Our target was a cystatin-B-like protein, or possibly one domain of it, from the suckers, the fish family Catostomidae. The site was a patch where a helix, strands and loops meet, and the binder was a nanobody, numbered here straight along its chain rather than by an antibody convention.

The target sequence: MDQQQNGGWSVVESATPEVQNICNKVKTQVEAFIPEVAFDHFTAVSFAHQTGKRMNFVIKVDVETSVSVHVMVSAALPGYPEDLKVLRIQYPKSSSDPLQPF

The starting nanobody: QVQLVESGGGLVQAGGSLRLSCAASESTFSSYIMGWFRQAPGPEREFVATILADGSKTYYRNSVKGRFTISRDNAKNTVYLQMNNMKPEDTAVYYCAARRSGGVIEPGYLYYWGQGTQVTVSS

Folding the sequences together gives this model.
């Protein structure tokens, strides 16, 4: 039935312009995890979300041919779009690696 | 924990060469991205070079491209930095660093660090 209480994750969906905007806002935070790179391309491919006290996103982001970063982002509920925090990442990932919450 | 021990630092004249080595105590060394960072007098360690776990790709700070080469020998659990055509601005403490390839990276202490080795380039 409803699995959103404190832990349910949505199915993985294709990225939207809103998800790309989240990626653009957190790009510098993601790069801080990986000092050897400054990404020339940072394109959201897919995402899932989890609703609780905060809205969490897991996002697959393509950064070069066949290479992605998976990003876990915490956001305030819809009233606080500026409060975006990258909690953790996985890098490097293959573009074919499935996106899963982590 | 991964323990990392740098060696090969010292004094070199400008234009000279030096090779740094970093031995790792980790039996799964081939699962780690390895790198070199350096800290001159000043606030922060700066990235110098990294090499993917399988050695297939390397990354360099722009100011060292063409002069420095990172390599690894997974059988010996060792990463190297060959530094050629050295300049006074390369003077720094050089640190070996390791992190797991493809694993989860959290804020804070994402690298295992060596103790550092001093490199000094005289004019």

On the target, the site ran from Phe33 through Pro35 and Glu36, across Glu64 to Val67, and along a strand carrying Arg88 to Gln90 into a loop holding Tyr91 and Pro92, with Phe102 alongside. Every structure and binding effect here came from computer prediction, with nothing measured at the bench. Each round swapped binder residues in the baseline, the best design up to then.

Round one swapped Tyr59 to Arg in CDR2, and Leu110 to Phe and Tyr111 to His in CDR3. The originals had, in order, rested on the target's Val37, lain against its Phe33 and hydrogen-bonded to its Glu36. Once these went in, the nanobody became a far weaker predicted binder. No reliable pose emerged, so the damage could not be located.

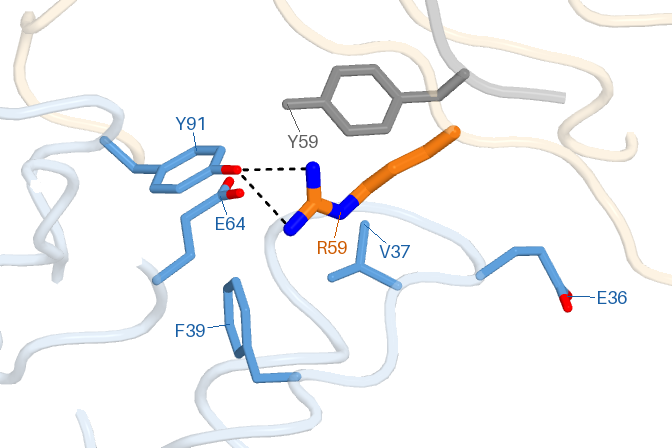
Tyr59 to Arg near the target's Glu36, Val37 and Glu64, with the old side chain gray, the new one orange and target residues blue. In every panel, a dashed line is a polar contact in that particular model; a bond that most other predictions lack is treated as absent in the text.

Round two swapped Thr50 to Arg and Lys57 to Arg in CDR2, and Gly103 to Ala in CDR3. Thr50 had leaned on the target's Glu36, Lys57 had formed a salt bridge with Glu64, and Gly103 had grazed Ile89 through Tyr91. Computed against the baseline, the outcome was positive for binding, and all three were kept.

Arg57 retained the bridge, lay against Glu64 and Val67, and hydrogen-bonded to the backbone of Thr65, while Arg50 and Ala103 only brushed the target. The binder's Tyr59 gained packing and a hydrogen bond with Glu64, though its Arg99 lost a bridge to Glu36. Arginine's broad, charged tip plausibly suited this acidic spot, but no swap was tested alone.

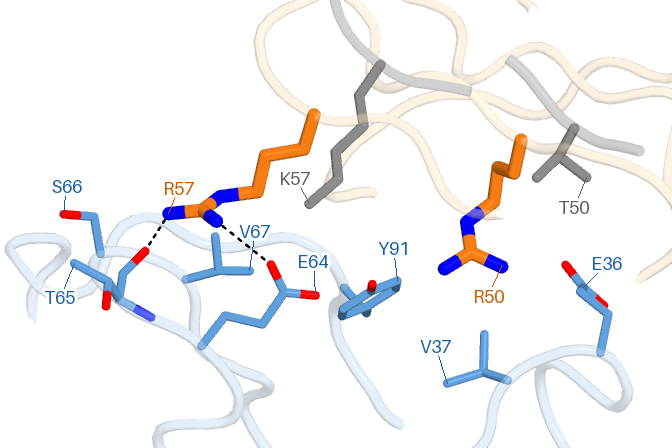
Lys57 to Arg and Thr50 to Arg, with the target's Glu36, Val37, Glu64 to Val67 and Tyr91.

Round three swapped Gly102 to Val, Val104 to Trp and Glu106 to Phe, all in CDR3. Gly102 had made a backbone hydrogen bond with the target's Tyr91, Val104 had nestled against Arg88, Gln90 and Phe102, and Glu106 had touched Arg88. For this binder, the trio severely hindered predicted binding. The placement became uncertain, perhaps because the added bulk crowded a closely fitted loop.

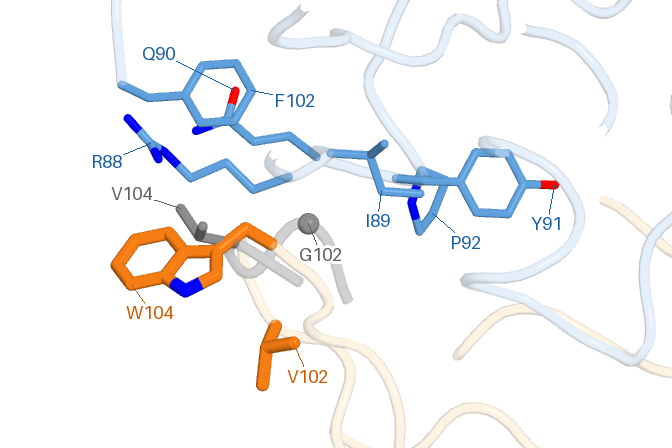
Val104 to Trp and Gly102 to Val, with the target's Arg88 to Pro92 and Phe102.

Round four swapped Arg50 to Tyr, Tyr59 to Asp and, in CDR3, Arg99 to Lys. Arg50 had skimmed the target's Val37 and Tyr91, while Tyr59 had hydrogen-bonded to Glu64 and Arg99 to the backbone of Tyr91. This variant was predicted to associate much less readily than the baseline. It found no dependable pose, and shedding positive charge while adding an acid may have suited this glutamate-bearing surface poorly.

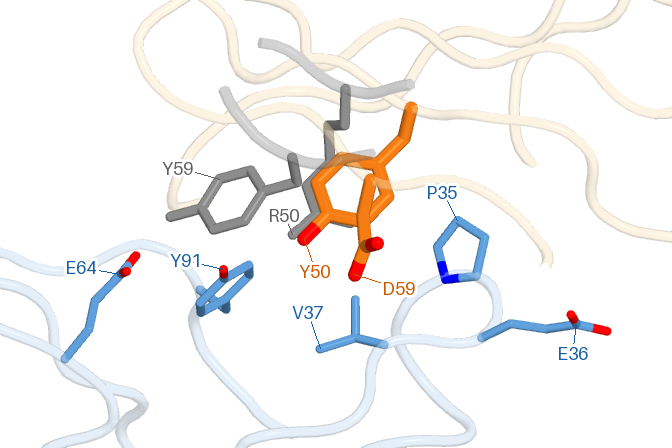
Arg50 to Tyr and Tyr59 to Asp, with the target's Pro35 to Val37, Glu64 and Tyr91.

Round five swapped Leu52 to Phe in CDR2, where the leucine had only just reached the target's Pro92. Following this swap, the modelled binder bound far more strongly and became the baseline. Phe52 settled against Val67, Tyr91 and Pro92. Its broad ring probably covered a hydrophobic patch that leucine had left exposed, and here the credit belonged to one swap.

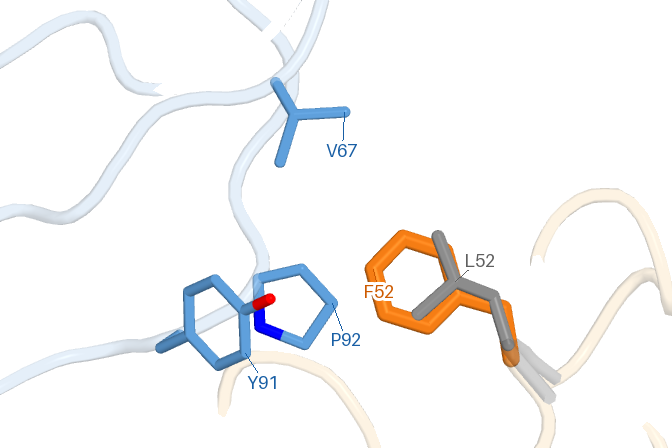
Leu52 to Phe beside the target's Val67, Tyr91 and Pro92.

Round six swapped Arg57 to Met, Val104 to Tyr and, in CDR3, Pro107 to Leu. Arg57 had held the target's Glu64 and Thr65, Val104 had sat against Arg88, Gln90 and Phe102, and Pro107 against Phe33. The variant would presumably bind much more weakly than the baseline. Its pose was unresolved. Methionine cannot form a salt bridge, though either CDR3 swap might also have hurt.

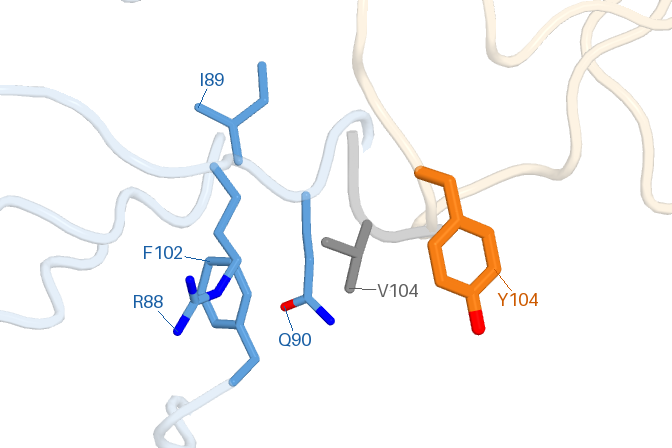
Val104 to Tyr, laid onto the earlier design's pose, with the target's Arg88 to Gln90 and Phe102.

Round seven swapped only Tyr59 to Asp, replacing a residue that both lay against the target's Glu64 and hydrogen-bonded to it. With that swap in place, the nanobody became a weaker predicted binder. Asp59 made no lasting contact. It probably lacked tyrosine's reach and ring surface, and its negative charge may have been unwelcome near a glutamate.

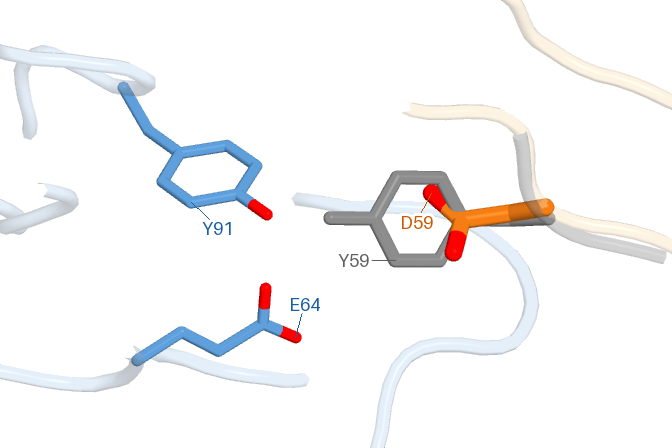
Tyr59 to Asp near the target's Glu64 and Tyr91.

Round eight swapped Arg50 to Phe, Phe52 to Val and, in CDR3, Ile105 to Trp. Arg50 by now hydrogen-bonded to the backbone of the target's Pro35, and Phe52 covered its hydrophobic patch. Ile105 touched Phe33 and Ile89, pairing backbones with the latter. Against the baseline, the computed outcome was strongly negative for binding. No trustworthy pose appeared, possibly because three separate anchors were disturbed together.

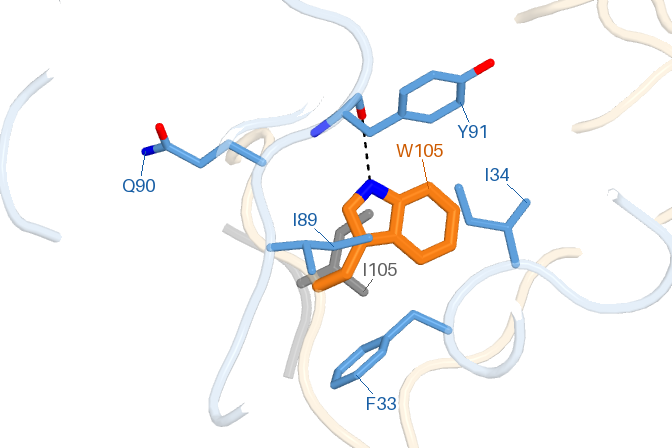
Ile105 to Trp, with the target's Phe33, Ile34 and Ile89 to Tyr91.

Round nine swapped Phe52 to Thr, Tyr59 to Phe and Pro107 to Val. The originals had met the target at the Val67 patch, Glu64 and Phe33, respectively. For this binder, the combination greatly hindered modelled binding. The pose was again doubtful, but losing both the ring at 52 and the hydroxyl at 59 was a plausible cause.

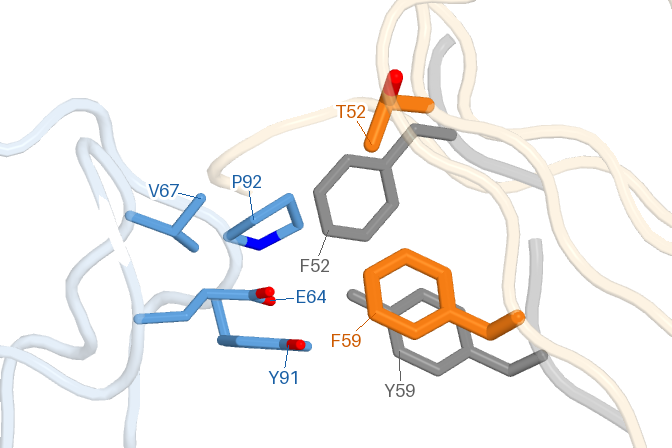
Phe52 to Thr and Tyr59 to Phe, with the target's Glu64, Val67, Tyr91 and Pro92.

Round ten swapped Ser101 to Gln in CDR3, where the serine had glanced off the target's Pro92. The variant was expected to associate about as readily as the baseline, which stayed in place. Gln101 did lie against Pro92, but a flexible polar chain on a proline apparently added little.

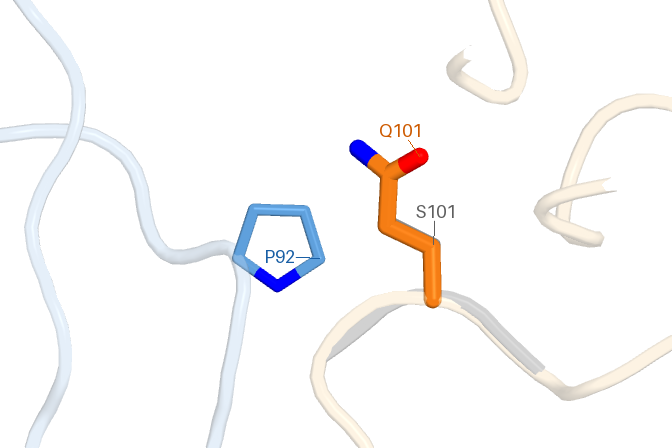
Ser101 to Gln beside the target's Pro92.

Round eleven swapped Ala103 to Pro, Glu106 to Asp and Tyr111 to Val. Ala103 had brushed the target's Ile89 through Tyr91, Glu106 had rested on Arg88, and Tyr111 now lay on Pro35. Following these swaps, predicted binding was far weaker. No convincing pose remained. Proline may have distorted the backbone that runs along the target's strand, though this was not isolated.

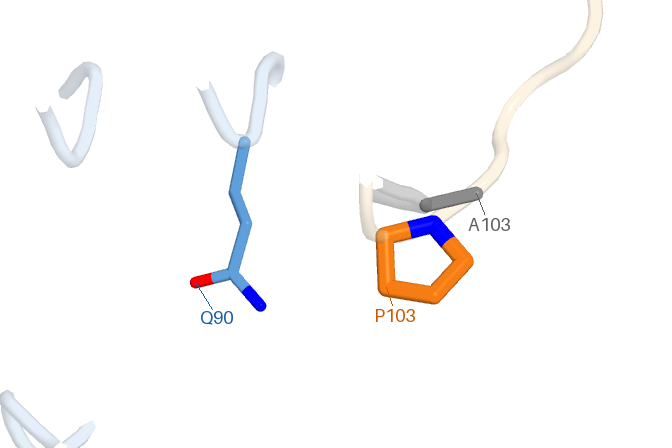
Ala103 to Pro beside the target's Gln90.

Round twelve swapped Arg50 to Trp, Tyr59 to His and Pro107 to Met, at positions that had touched the target's Pro35, Glu64 and Phe33, in that order. This variant would presumably bind far more weakly than the baseline. Trp50 lay on Tyr91, His59 hydrogen-bonded to Glu64, and Met107 still met Phe33. However, the hydrogen bond to Pro35 and the packing on Glu64 were gone, as was a salt bridge from framework Arg61 to Glu36. Those losses likely outweighed the new aromatic contact.

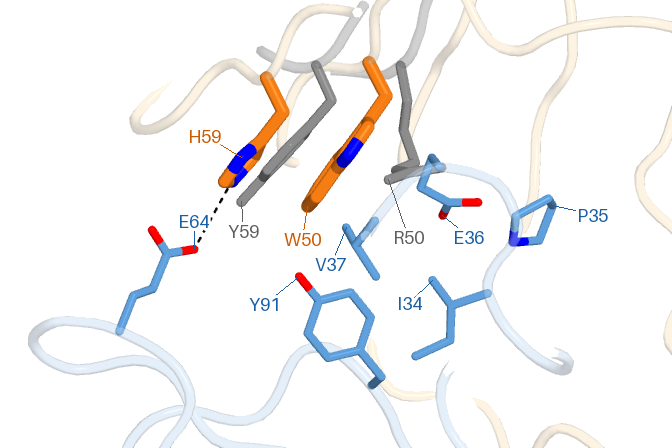
Arg50 to Trp and Tyr59 to His, with the target's Ile34 to Val37, Glu64 and Tyr91.

Round thirteen swapped the binder's Ile33 to Val in CDR1, Arg99 to Ser and Tyr111 to Pro. Ile33 had touched the target's Pro92 and Tyr111 its Pro35, while Arg99 no longer had a steady partner. Once these were introduced, the nanobody became a tighter predicted binder and the new baseline.

Val33 still touched Pro92, neither Ser99 nor Pro111 held a steady contact, and the binder's Gly102 gained a backbone hydrogen bond with Pro92. Smaller residues may have let CDR3 settle differently, but the contacts explained the gain only in part.

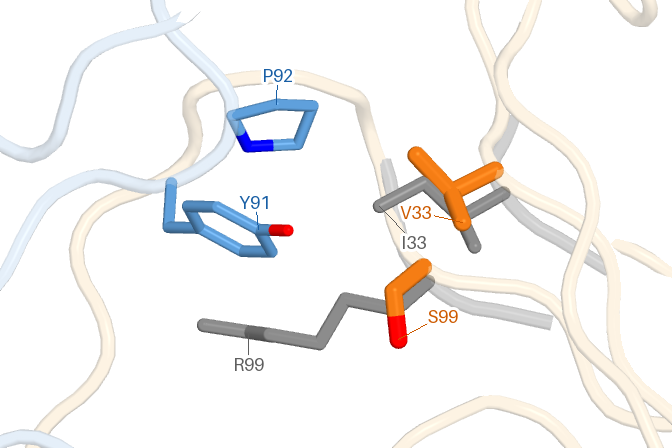
Ile33 to Val and Arg99 to Ser, with the target's Tyr91 and Pro92.

Round fourteen swapped Val33 to Gly, Tyr59 to Phe and Ile105 to His. Val33 had met the target's Pro92, Tyr59 its Glu64, and Ile105 its Phe33 and Ile89. Computed against the baseline, the result was heavily negative for binding. The binder could not be placed reliably, perhaps because it gave up two hydrophobic side chains and a hydrogen-bonding hydroxyl.

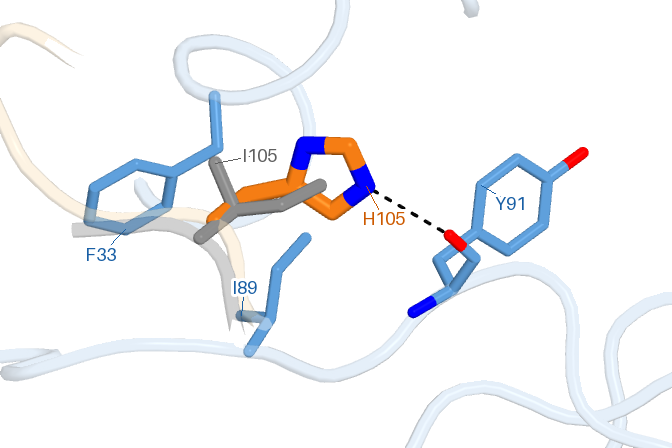
Ile105 to His, with the target's Phe33, Ile89 and Tyr91.

Round fifteen swapped Phe52 to Met, Ala103 to Lys and Val104 to Ile. Phe52 had covered the target's Val67, Tyr91 and Pro92, Ala103 had skimmed the strand, and Val104 had fitted against Arg88, Gln90 and Phe102. For this binder, the set sharply hindered predicted binding. With no settled pose, the lost ring and crowding along the strand both remained possible causes.

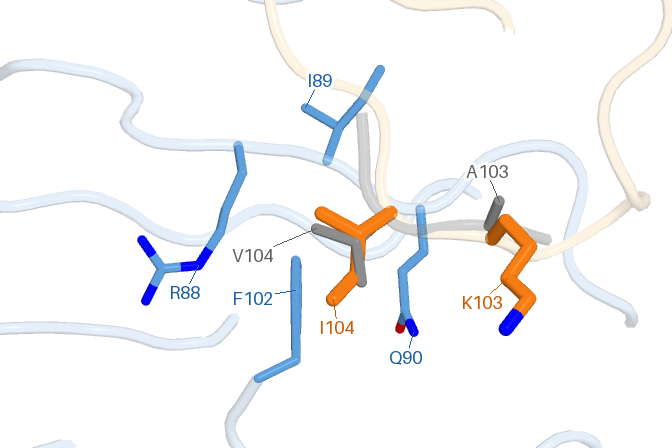
Val104 to Ile and Ala103 to Lys, with the target's Arg88 to Gln90 and Phe102.

Round sixteen swapped Arg50 to Tyr, Arg57 to Leu and Glu106 to Trp. Arg50 had bonded to the backbone of the target's Pro35, Arg57 had bridged to Glu64, and Glu106 had lain on Arg88. The variant was predicted to associate far less readily than the baseline. It lacked a credible pose, possibly because three charges had been removed from beside polar partners.

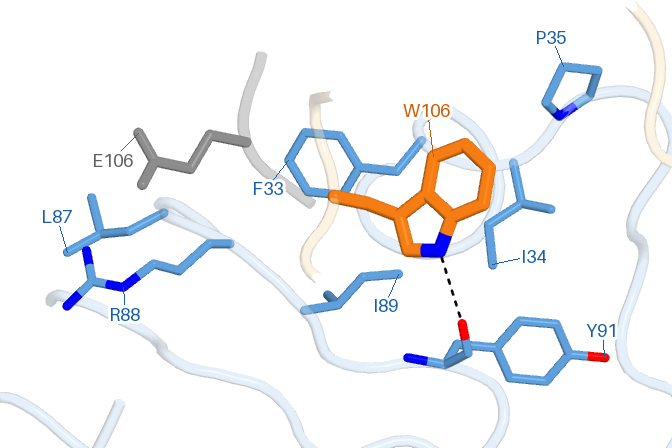
Glu106 to Trp, with the target's Phe33 to Pro35, Leu87 to Ile89 and Tyr91.

The best design was therefore the one from round thirteen, with a confidently modelled interface and far stronger predicted binding than the start. It carried Ile33 to Val, Thr50 to Arg, Leu52 to Phe, Lys57 to Arg, Arg99 to Ser, Gly103 to Ala and Tyr111 to Pro.

Its sequence: QVQLVESGGGLVQAGGSLRLSCAASESTFSSYVMGWFRQAPGPEREFVARIFADGSRTYYRNSVKGRFTISRDNAKNTVYLQMNNMKPEDTAVYYCAASRSGAVIEPGYLPYWGQGTQVTVSS

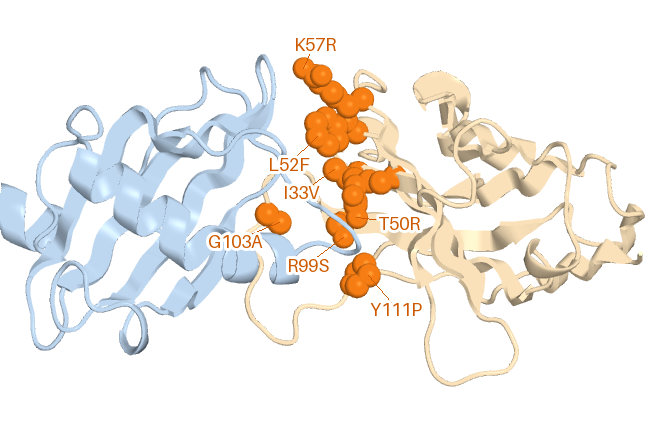
The final complex, target pale blue and binder pale orange, with side chains that differ from the start as orange spheres.

So what did this target want? The predictions most clearly favored an aromatic ring at binder position 52, over the target's Val67, Tyr91 and Pro92, and tyrosine rather than aspartate at 59, against Glu64. They also favored arginines at 50, 57 and 61, facing the Pro35 backbone, Glu64 and Glu36, with framework Phe37 and Phe47 resting on Pro35 and a modest hydrophobe at 33 on Pro92.

In CDR3, the favored pattern was Gly102 and a small residue at 103, Val104 and Glu106 against the target's Arg88, and Ile105 and Pro107 on its Phe33, with backbone hydrogen bonds to Ile89 and Pro92. The things to avoid were an acid near Glu64, the loss of those arginines or the ring at 52, and extra bulk from 102 to 107, although most of these warnings rested on swaps made in groups.